# Changing an antibody Fv against a phage protein

The target, a phage protein (residues unprefixed): MDELVQDFKDMEKIDHTSEDSYIEKLLKRSYEKLQRDYGKFDIDKNLIGRELVLNRARYAYQDLLEYFNENYRVDLIDFGISLVEVEDDEETI

The starting Fv (heavy chain H:, light chain L:, each numbered sequentially): VH: QITLKESGPTLVKPTQTLTLTCTVSGFSLTGYYVHWIRQPPGKALEWLGVIWKNGKTTYNAAFMSRLTITKDNSKNQVVLTMNNMDPVDTATYYCARSDYEIEAFDYWGQGTLVTVSS VL: DIQMTQSPSSLSASVGDRVTITCKASQDIFKLLAWYQQKPGKAPKLLIYDAKNRFTGVPDRFSGSGYGTDFTFTISSLQPEDIATYFCQQYLSDEYTFGQGTKLEIK

Here is the predicted structure of the unmutated complex.
């Protein structure tokens, strides 16, 4: 999570720590939402999912969250397909 | 219809252990968080703890030495255990739910008044 | 521990009045604040989350605003059924804390 917070701050060119707790909450909300909608994934191994989490949190931070699904529609579809193509024992978690 | 309902004893003697059960309906305990909150008569609400959807717990530091929250997902039950009860623990006890998006408590049980006295 | 202080502790108003309640946090909680209504003998009900968002089924007369440490809850036109105690709550930290409540009565 600390690495993800730092990646977010680098994206947004934030160089202070006063919002770290808030940013962490936005990232957690985004990760849980994507997992609820598409299925569980490891944020450190799934680079598509990691980028979607960062960008959803960025939209929330900018108060633009209502535009995220439309702007990322193709990326979200591709992400969903990528999780189904993982044909192993992990699908039930 | 989303519901939560607290059940258990309404009178407990000092030093005894309180056990309360929250029975939920209309949602799965694997998808939501369940909290315990209490309200002493005429006083502010106090958050006691949460059981996360994965079964891990977080407790209010003031109570963590006396408090255990467990759940059984298949029975739709969340259980609060609070040791060494004292008259100051007299309060209405609520269970409530939240999730990742609405982290506030969106649905509450009706509450159960627990009186701690001799 | 984040302290939440409400003002006023009680108020009385007439049907149709605009009612304003404030909540102050001891530190920056950004927008992570909720408002609840609790009628006598009943559990709280969620009205507002993330400072300004009305929960499902909440009438338009209830609104919230604020960011940081100072938050406002407003009833635009008070109705008889709005007799209750109103609480704010922060959820920036996992040790959630509540305001002491504002008791609202109708003249």

All structures and binding outcomes here are computed predictions, with nothing measured at the bench.

## The heavy-chain loops and the target's charged helix

Design 1 makes the change H:N54D and scores above the start, becoming the running best. Neither side chain at this CDR-H2 position holds a steady contact, and H:Gly31 loses its backbone hydrogen bond to Arg36, so the contacts don't explain the gain. Extra negative charge may suit this lysine- and arginine-rich surface.

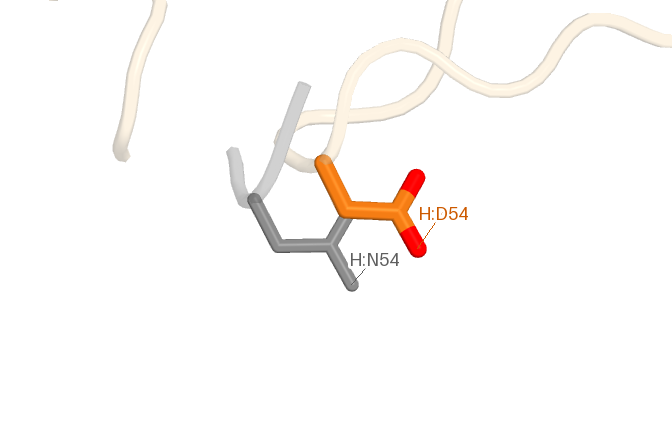
H:N54D, with the old side chain gray and the new one orange; target residues, blue in close-ups, are too distant to appear here. Dashes in these pictures mark polar contacts in a single prediction; the description keeps to bonds found in a majority of the models.

Design 2 combines H:G31D, H:D54N, L:K31I and L:K52R, and is predicted to weaken binding. The Fv docks differently, with H:Asn54 against Glu66 and the salt bridge from L:Lys52 to Asp63 gone. That rearrangement makes it hard to blame any one change.

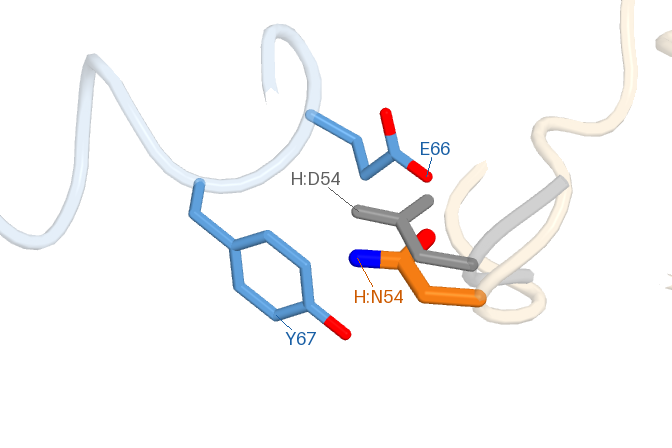
H:D54N near Glu66 and Tyr67, with the old binder superimposed on the new pose.

Design 3, with H:Y32Q, H:K53H, H:Y100D and H:E103A, scores below the running best. In CDR-H3, H:Tyr100 lies across Arg29, Glu32, Lys33 and Arg36; aspartate covers less of that helix and puts a like charge beside Glu32. Salt bridges also disappear, from H:Lys53 to Glu32 and from H:Glu103 to Lys25 and Arg29, though their individual worth is unclear.

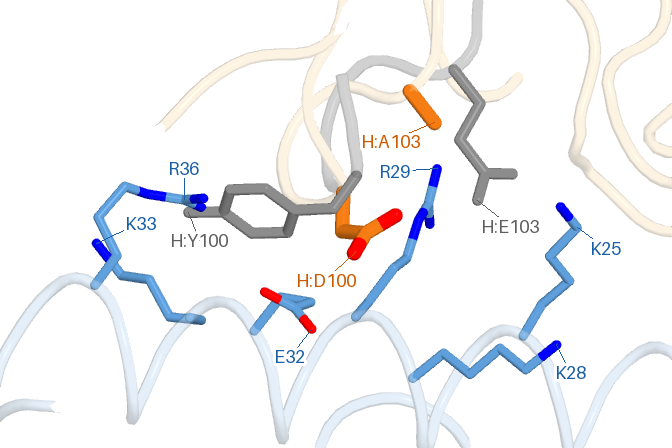
H:Y100D and H:E103A beside Lys25, Arg29, Glu32, Lys33 and Arg36.

Design 4 brings H:G31E, H:K53P, H:E101Q and H:A104G. It is superior by the score, and all four carry forward. H:Gln101 brushes Arg36 and Arg56 as well as the glutamate's neighbours, Arg29 and Lys33, while H:Pro53 gives up the apparently dispensable bridge to Glu32. Proline and glycine may reshape the loops, but the contacts offer no clear explanation.

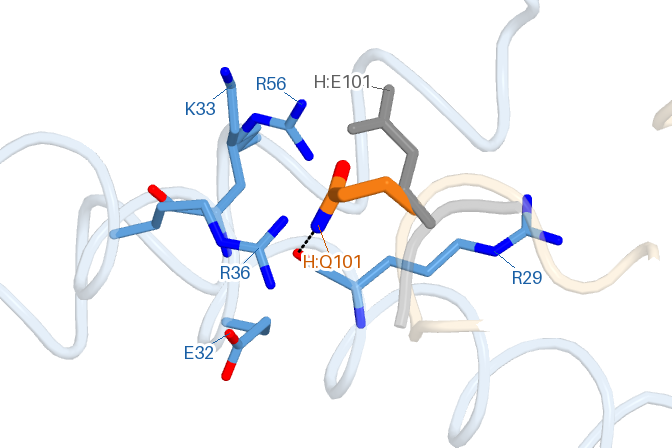
H:E101Q among Arg29, Lys33, Arg36 and Arg56.

## Where the two chains meet Tyr22, Lys25 and Arg29

Design 5 tries H:Y32V, L:F30Y, L:K52N and L:Y91F, and scores far below the running best. Beforehand, L:Phe30 rests on Glu19 and Tyr22, and the L:Tyr91 backbone hydrogen-bonds to Lys25. The variant cannot be placed reliably on the target, so there are no new contacts to compare.

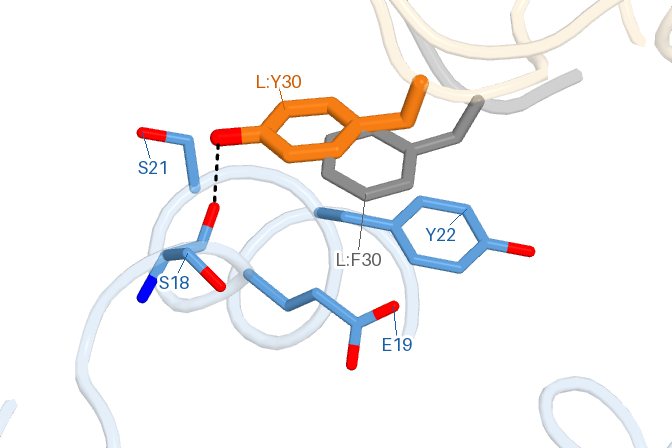
L:F30Y with Ser18, Glu19, Ser21 and Tyr22.

In design 6, the set H:D99Q, H:Y100R, H:E103D and L:Y91N is predicted to be harmful. The salt bridge from H:Asp99 to Arg36 is lost, and in an altered pose H:Arg100 reaches Tyr22 and Asp63. H:Asp103 still pairs with Lys25 and Arg29. Trading an acid away while adding an arginine plausibly makes CDR-H3 a poorer match for the basic helix.

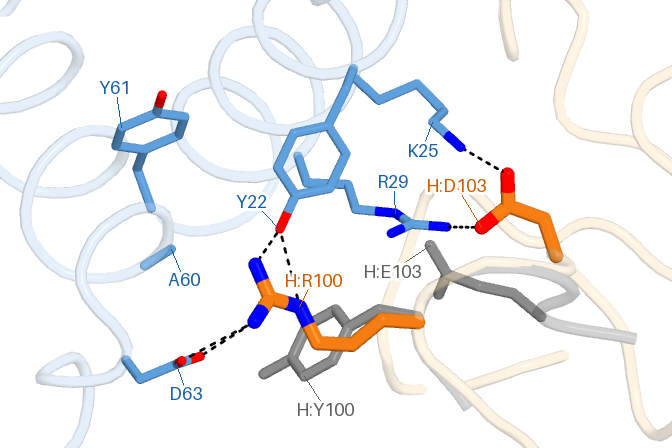
H:Y100R and H:E103D near Tyr22, Lys25, Arg29 and Asp63, with the old binder overlaid on the new pose.

Design 7 tries H:W52D, H:S98G, L:K52R and L:Y91Q, and is predicted to strengthen binding, making it the running best. The changed residues do little new: neither heavy-chain position has a steady contact, L:Arg52 only grazes Asp63, and L:Gln91 keeps the backbone bond to Lys25.

Elsewhere, H:Tyr33 gains a hydrogen bond to Glu32, and salt bridges form from H:Asp54 to Lys40 and from L:Asp94 to Lys25, although H:Tyr100 loses its backbone bond to Arg29. Removing bulky rings may let neighbouring residues settle against the target.

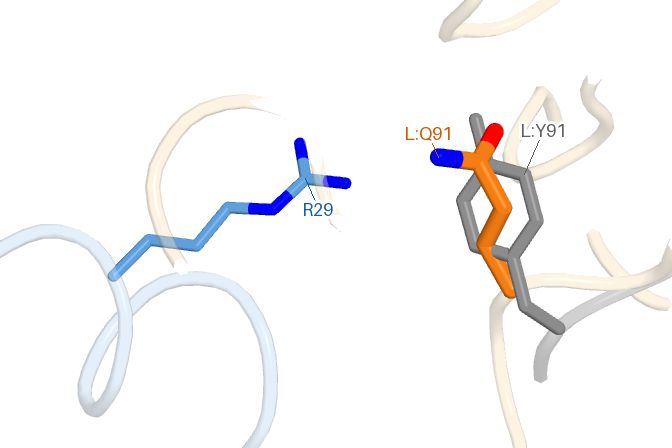
L:Y91Q next to Arg29.

Design 8 introduces H:Y33H, H:D54L, H:Y100Q and L:L32I, and is far inferior by the score. The new links to Glu32 and Lys40 vanish as the pose shifts, taking H:Leu54 to Glu66 and Tyr67, and H:Gln100 to Asp63 and Glu66. L:Ile32 keeps the leucine's contact with Lys25 but loses Tyr22. Several anchors seem to go at once.

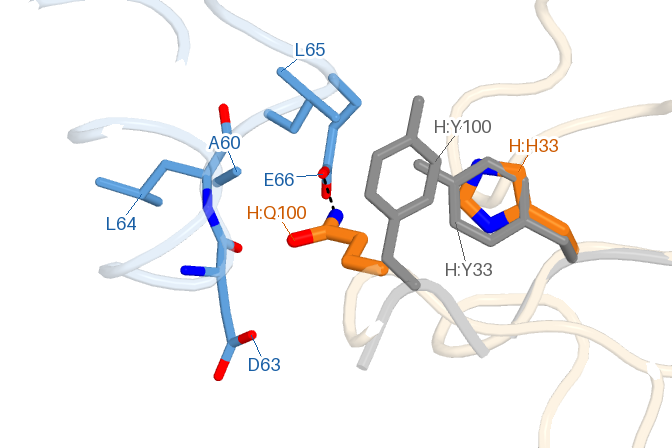
H:Y100Q and H:Y33H with Asp63, Leu65 and Glu66, the old binder superimposed on the new pose.

## CDR-H3 and its neighbours around Arg29

Design 9, H:Q101E alone, is predicted to be harmless, scoring about level with the running best, which keeps its glutamine. Glutamate exchanges light contacts with Arg29, Lys33 and Arg56 for a salt bridge to Arg56. Pairing charges means stripping water from them, which may cancel the benefit.

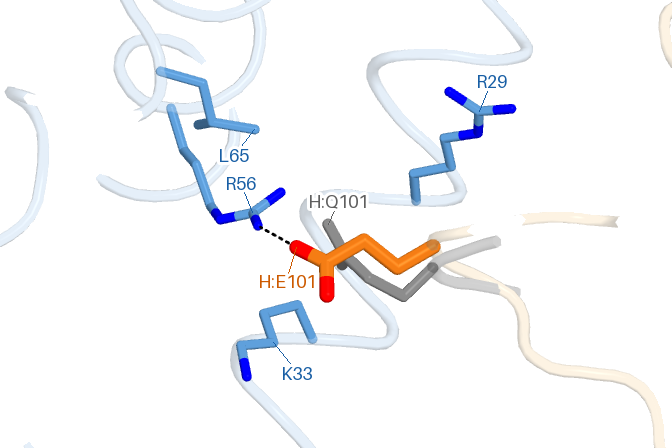
H:Q101E with Arg29, Lys33 and Arg56.

Design 10 combines H:Y100N, H:E103R, L:D50K and L:Y96I, and is predicted to weaken binding greatly. No trustworthy pose emerges. In the running best, H:Glu103 pairs with Lys25 and L:Asp50 with Arg29, so making both positive probably creates repulsion. The loss of the H:Tyr100 ring could contribute too.

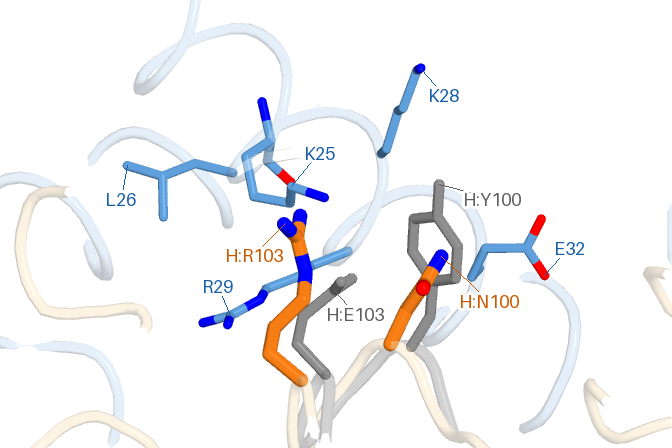
H:Y100N and H:E103R near Lys25, Arg29 and Glu32, with the variant overlaid on the earlier pose.

With H:Y100P, H:Q101D, H:G104A and L:F30H, design 11 scores below the running best. H:Pro100 sits against Glu32 and Arg36, where tyrosine covers Arg29 and Glu32. H:Asp101 meets Lys33, L:His30 keeps the phenylalanine's partners, and H:Ile102 gains a backbone bond to Arg29. Losing the tyrosine is again a suspect, though not an isolated one.

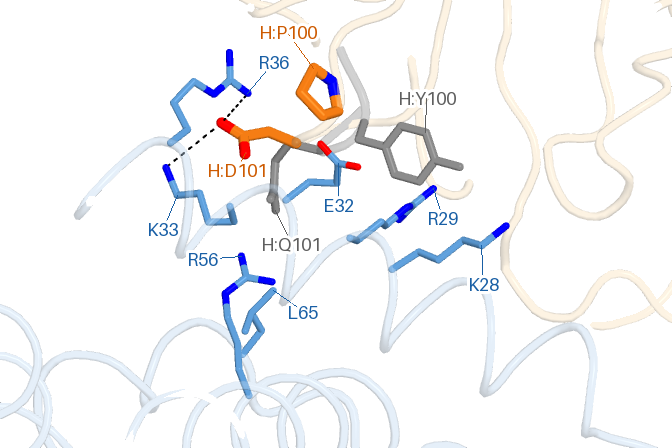
H:Y100P and H:Q101D facing Arg29, Glu32, Lys33 and Arg36.

## The light-chain loops around Ser21 and Tyr22

Design 12 makes the change L:L92E in CDR-L3 and is inferior by the score. Leucine nestles against Ser21 and bonds to Lys25 through its backbone; glutamate replaces both interactions with a hydrogen bond to Ser21. New hydrogen bonds join L:Lys31 to Tyr22 and L:Tyr67 to Glu19, but H:Tyr33 releases Glu32 and L:Asp94 releases Lys25. This spot appears to prefer nonpolar packing to another acid.

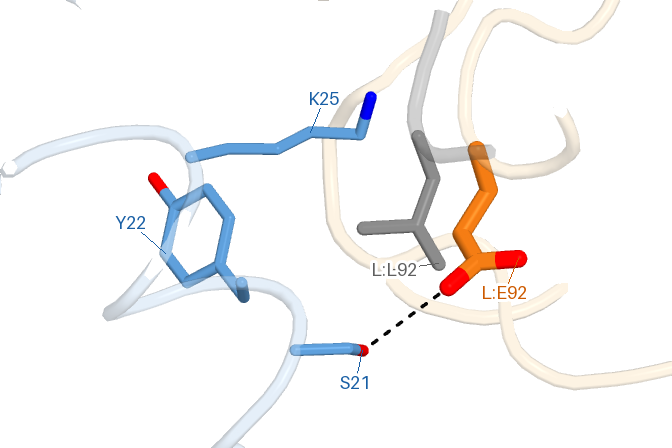
L:L92E beside Ser21, Tyr22 and Lys25.

Design 13, carrying H:Y32G, H:Q101W, L:L92D and L:D94T, is predicted to be harmful. H:Trp101 leans on Lys33, but the packing of H:Tyr32 on Arg36 goes, as do the bridges from L:Asp94 to Lys25 and H:Asp54 to Lys40. L:Asp92 retains the backbone bond to Lys25 without covering Ser21, consistent with the leucine side chain being useful.

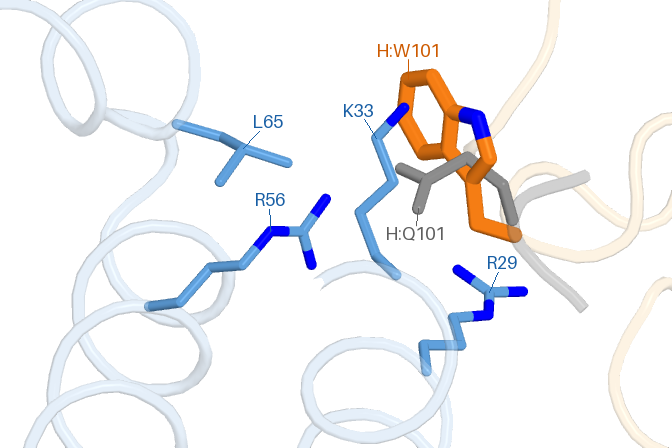
H:Q101W among Arg29, Lys33, Arg56 and Leu65.

Design 14 brings H:E31D, H:F105L, L:F30H and L:Q91Y, and scores below the running best. Contacts at the changed positions stay much the same, and L:Leu92 picks up Tyr22. However, H:Asp54 and L:Asp94 again lose their salt bridges, suggesting an indirect effect on how the loops sit.

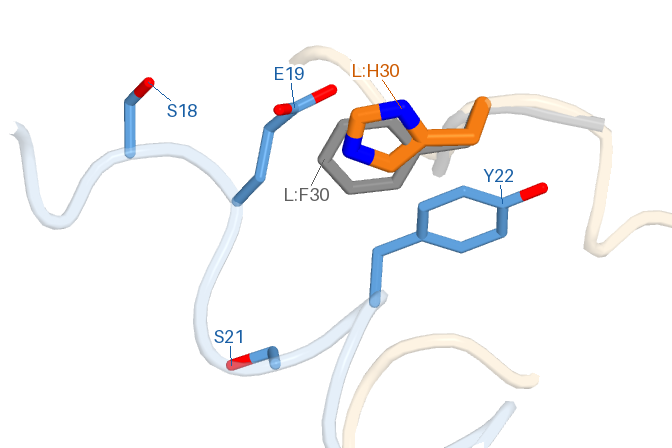
L:F30H next to Glu19 and Tyr22.

## CDR-H3 over Lys25

Design 15 makes the change H:E103G and is predicted to strengthen binding, so it becomes the running best. Glutamate lies against Lys25 and Arg29 and forms a salt bridge with Lys25, whereas glycine only skims Arg29. Meanwhile H:Tyr100 gains packing and a hydrogen bond with Lys25 and recovers its backbone bond to Arg29.

The likely reading is that glycine gives the tyrosine room or flexibility worth more than the bridge. Alanine also frees space in design 3, but that design lacks the tyrosine to use it.

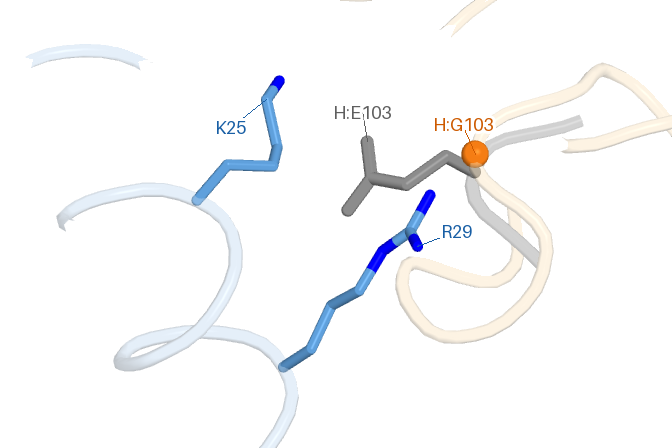
H:E103G with Lys25 and Arg29.

## What this target wants from a binder

Design 15 is the overall best, scoring far above the start with a moderately confident predicted interface. It carries H:G31E, H:W52D, H:K53P, H:N54D, H:S98G, H:E101Q, H:E103G, H:A104G, L:K52R and L:Y91Q.

Its sequence: VH: QITLKESGPTLVKPTQTLTLTCTVSGFSLTEYYVHWIRQPPGKALEWLGVIDPDGKTTYNAAFMSRLTITKDNSKNQVVLTMNNMDPVDTATYYCARGDYQIGGFDYWGQGTLVTVSS VL: DIQMTQSPSSLSASVGDRVTITCKASQDIFKLLAWYQQKPGKAPKLLIYDARNRFTGVPDRFSGSGYGTDFTFTISSLQPEDIATYFCQQQLSDEYTFGQGTKLEIK

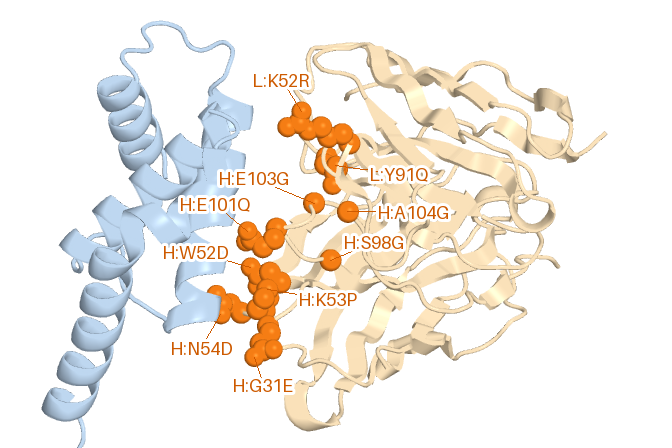
The whole final complex, with the target pale blue, the binder pale orange and side chains that differ from the start as orange spheres.

The predictions favor a central aromatic residue with room to settle: H:Tyr100 lies across Lys25, Lys28, Arg29 and Glu32, with the small H:Gly103 nearby. Every design replacing that tyrosine scores lower, though always alongside other changes. Polar neighbours add hydrogen bonds, H:Tyr33 to Glu32 and H:Gln101 to the Arg29 backbone, while the L:Gln91 backbone holds Lys25.

Around that centre, the modelled interface matches charges: H:Asp54 with Lys40, H:Asp99 with Arg36, L:Asp50 with Arg29, and L:Lys31 and L:Arg52 with Asp63. On the light-chain side, the predictions favor nonpolar packing, with L:Phe30 and L:Leu32 on Tyr22 and L:Leu92 on Ser21.

They argue against an acid in place of L:Leu92 and, less certainly because the changes come in groups, against positive charges facing Lys25 and Arg29. They also give no reason to chase salt bridges for their own sake: adding one through H:Glu101 makes no clear difference, and giving up the one at H:Glu103 is predicted to help.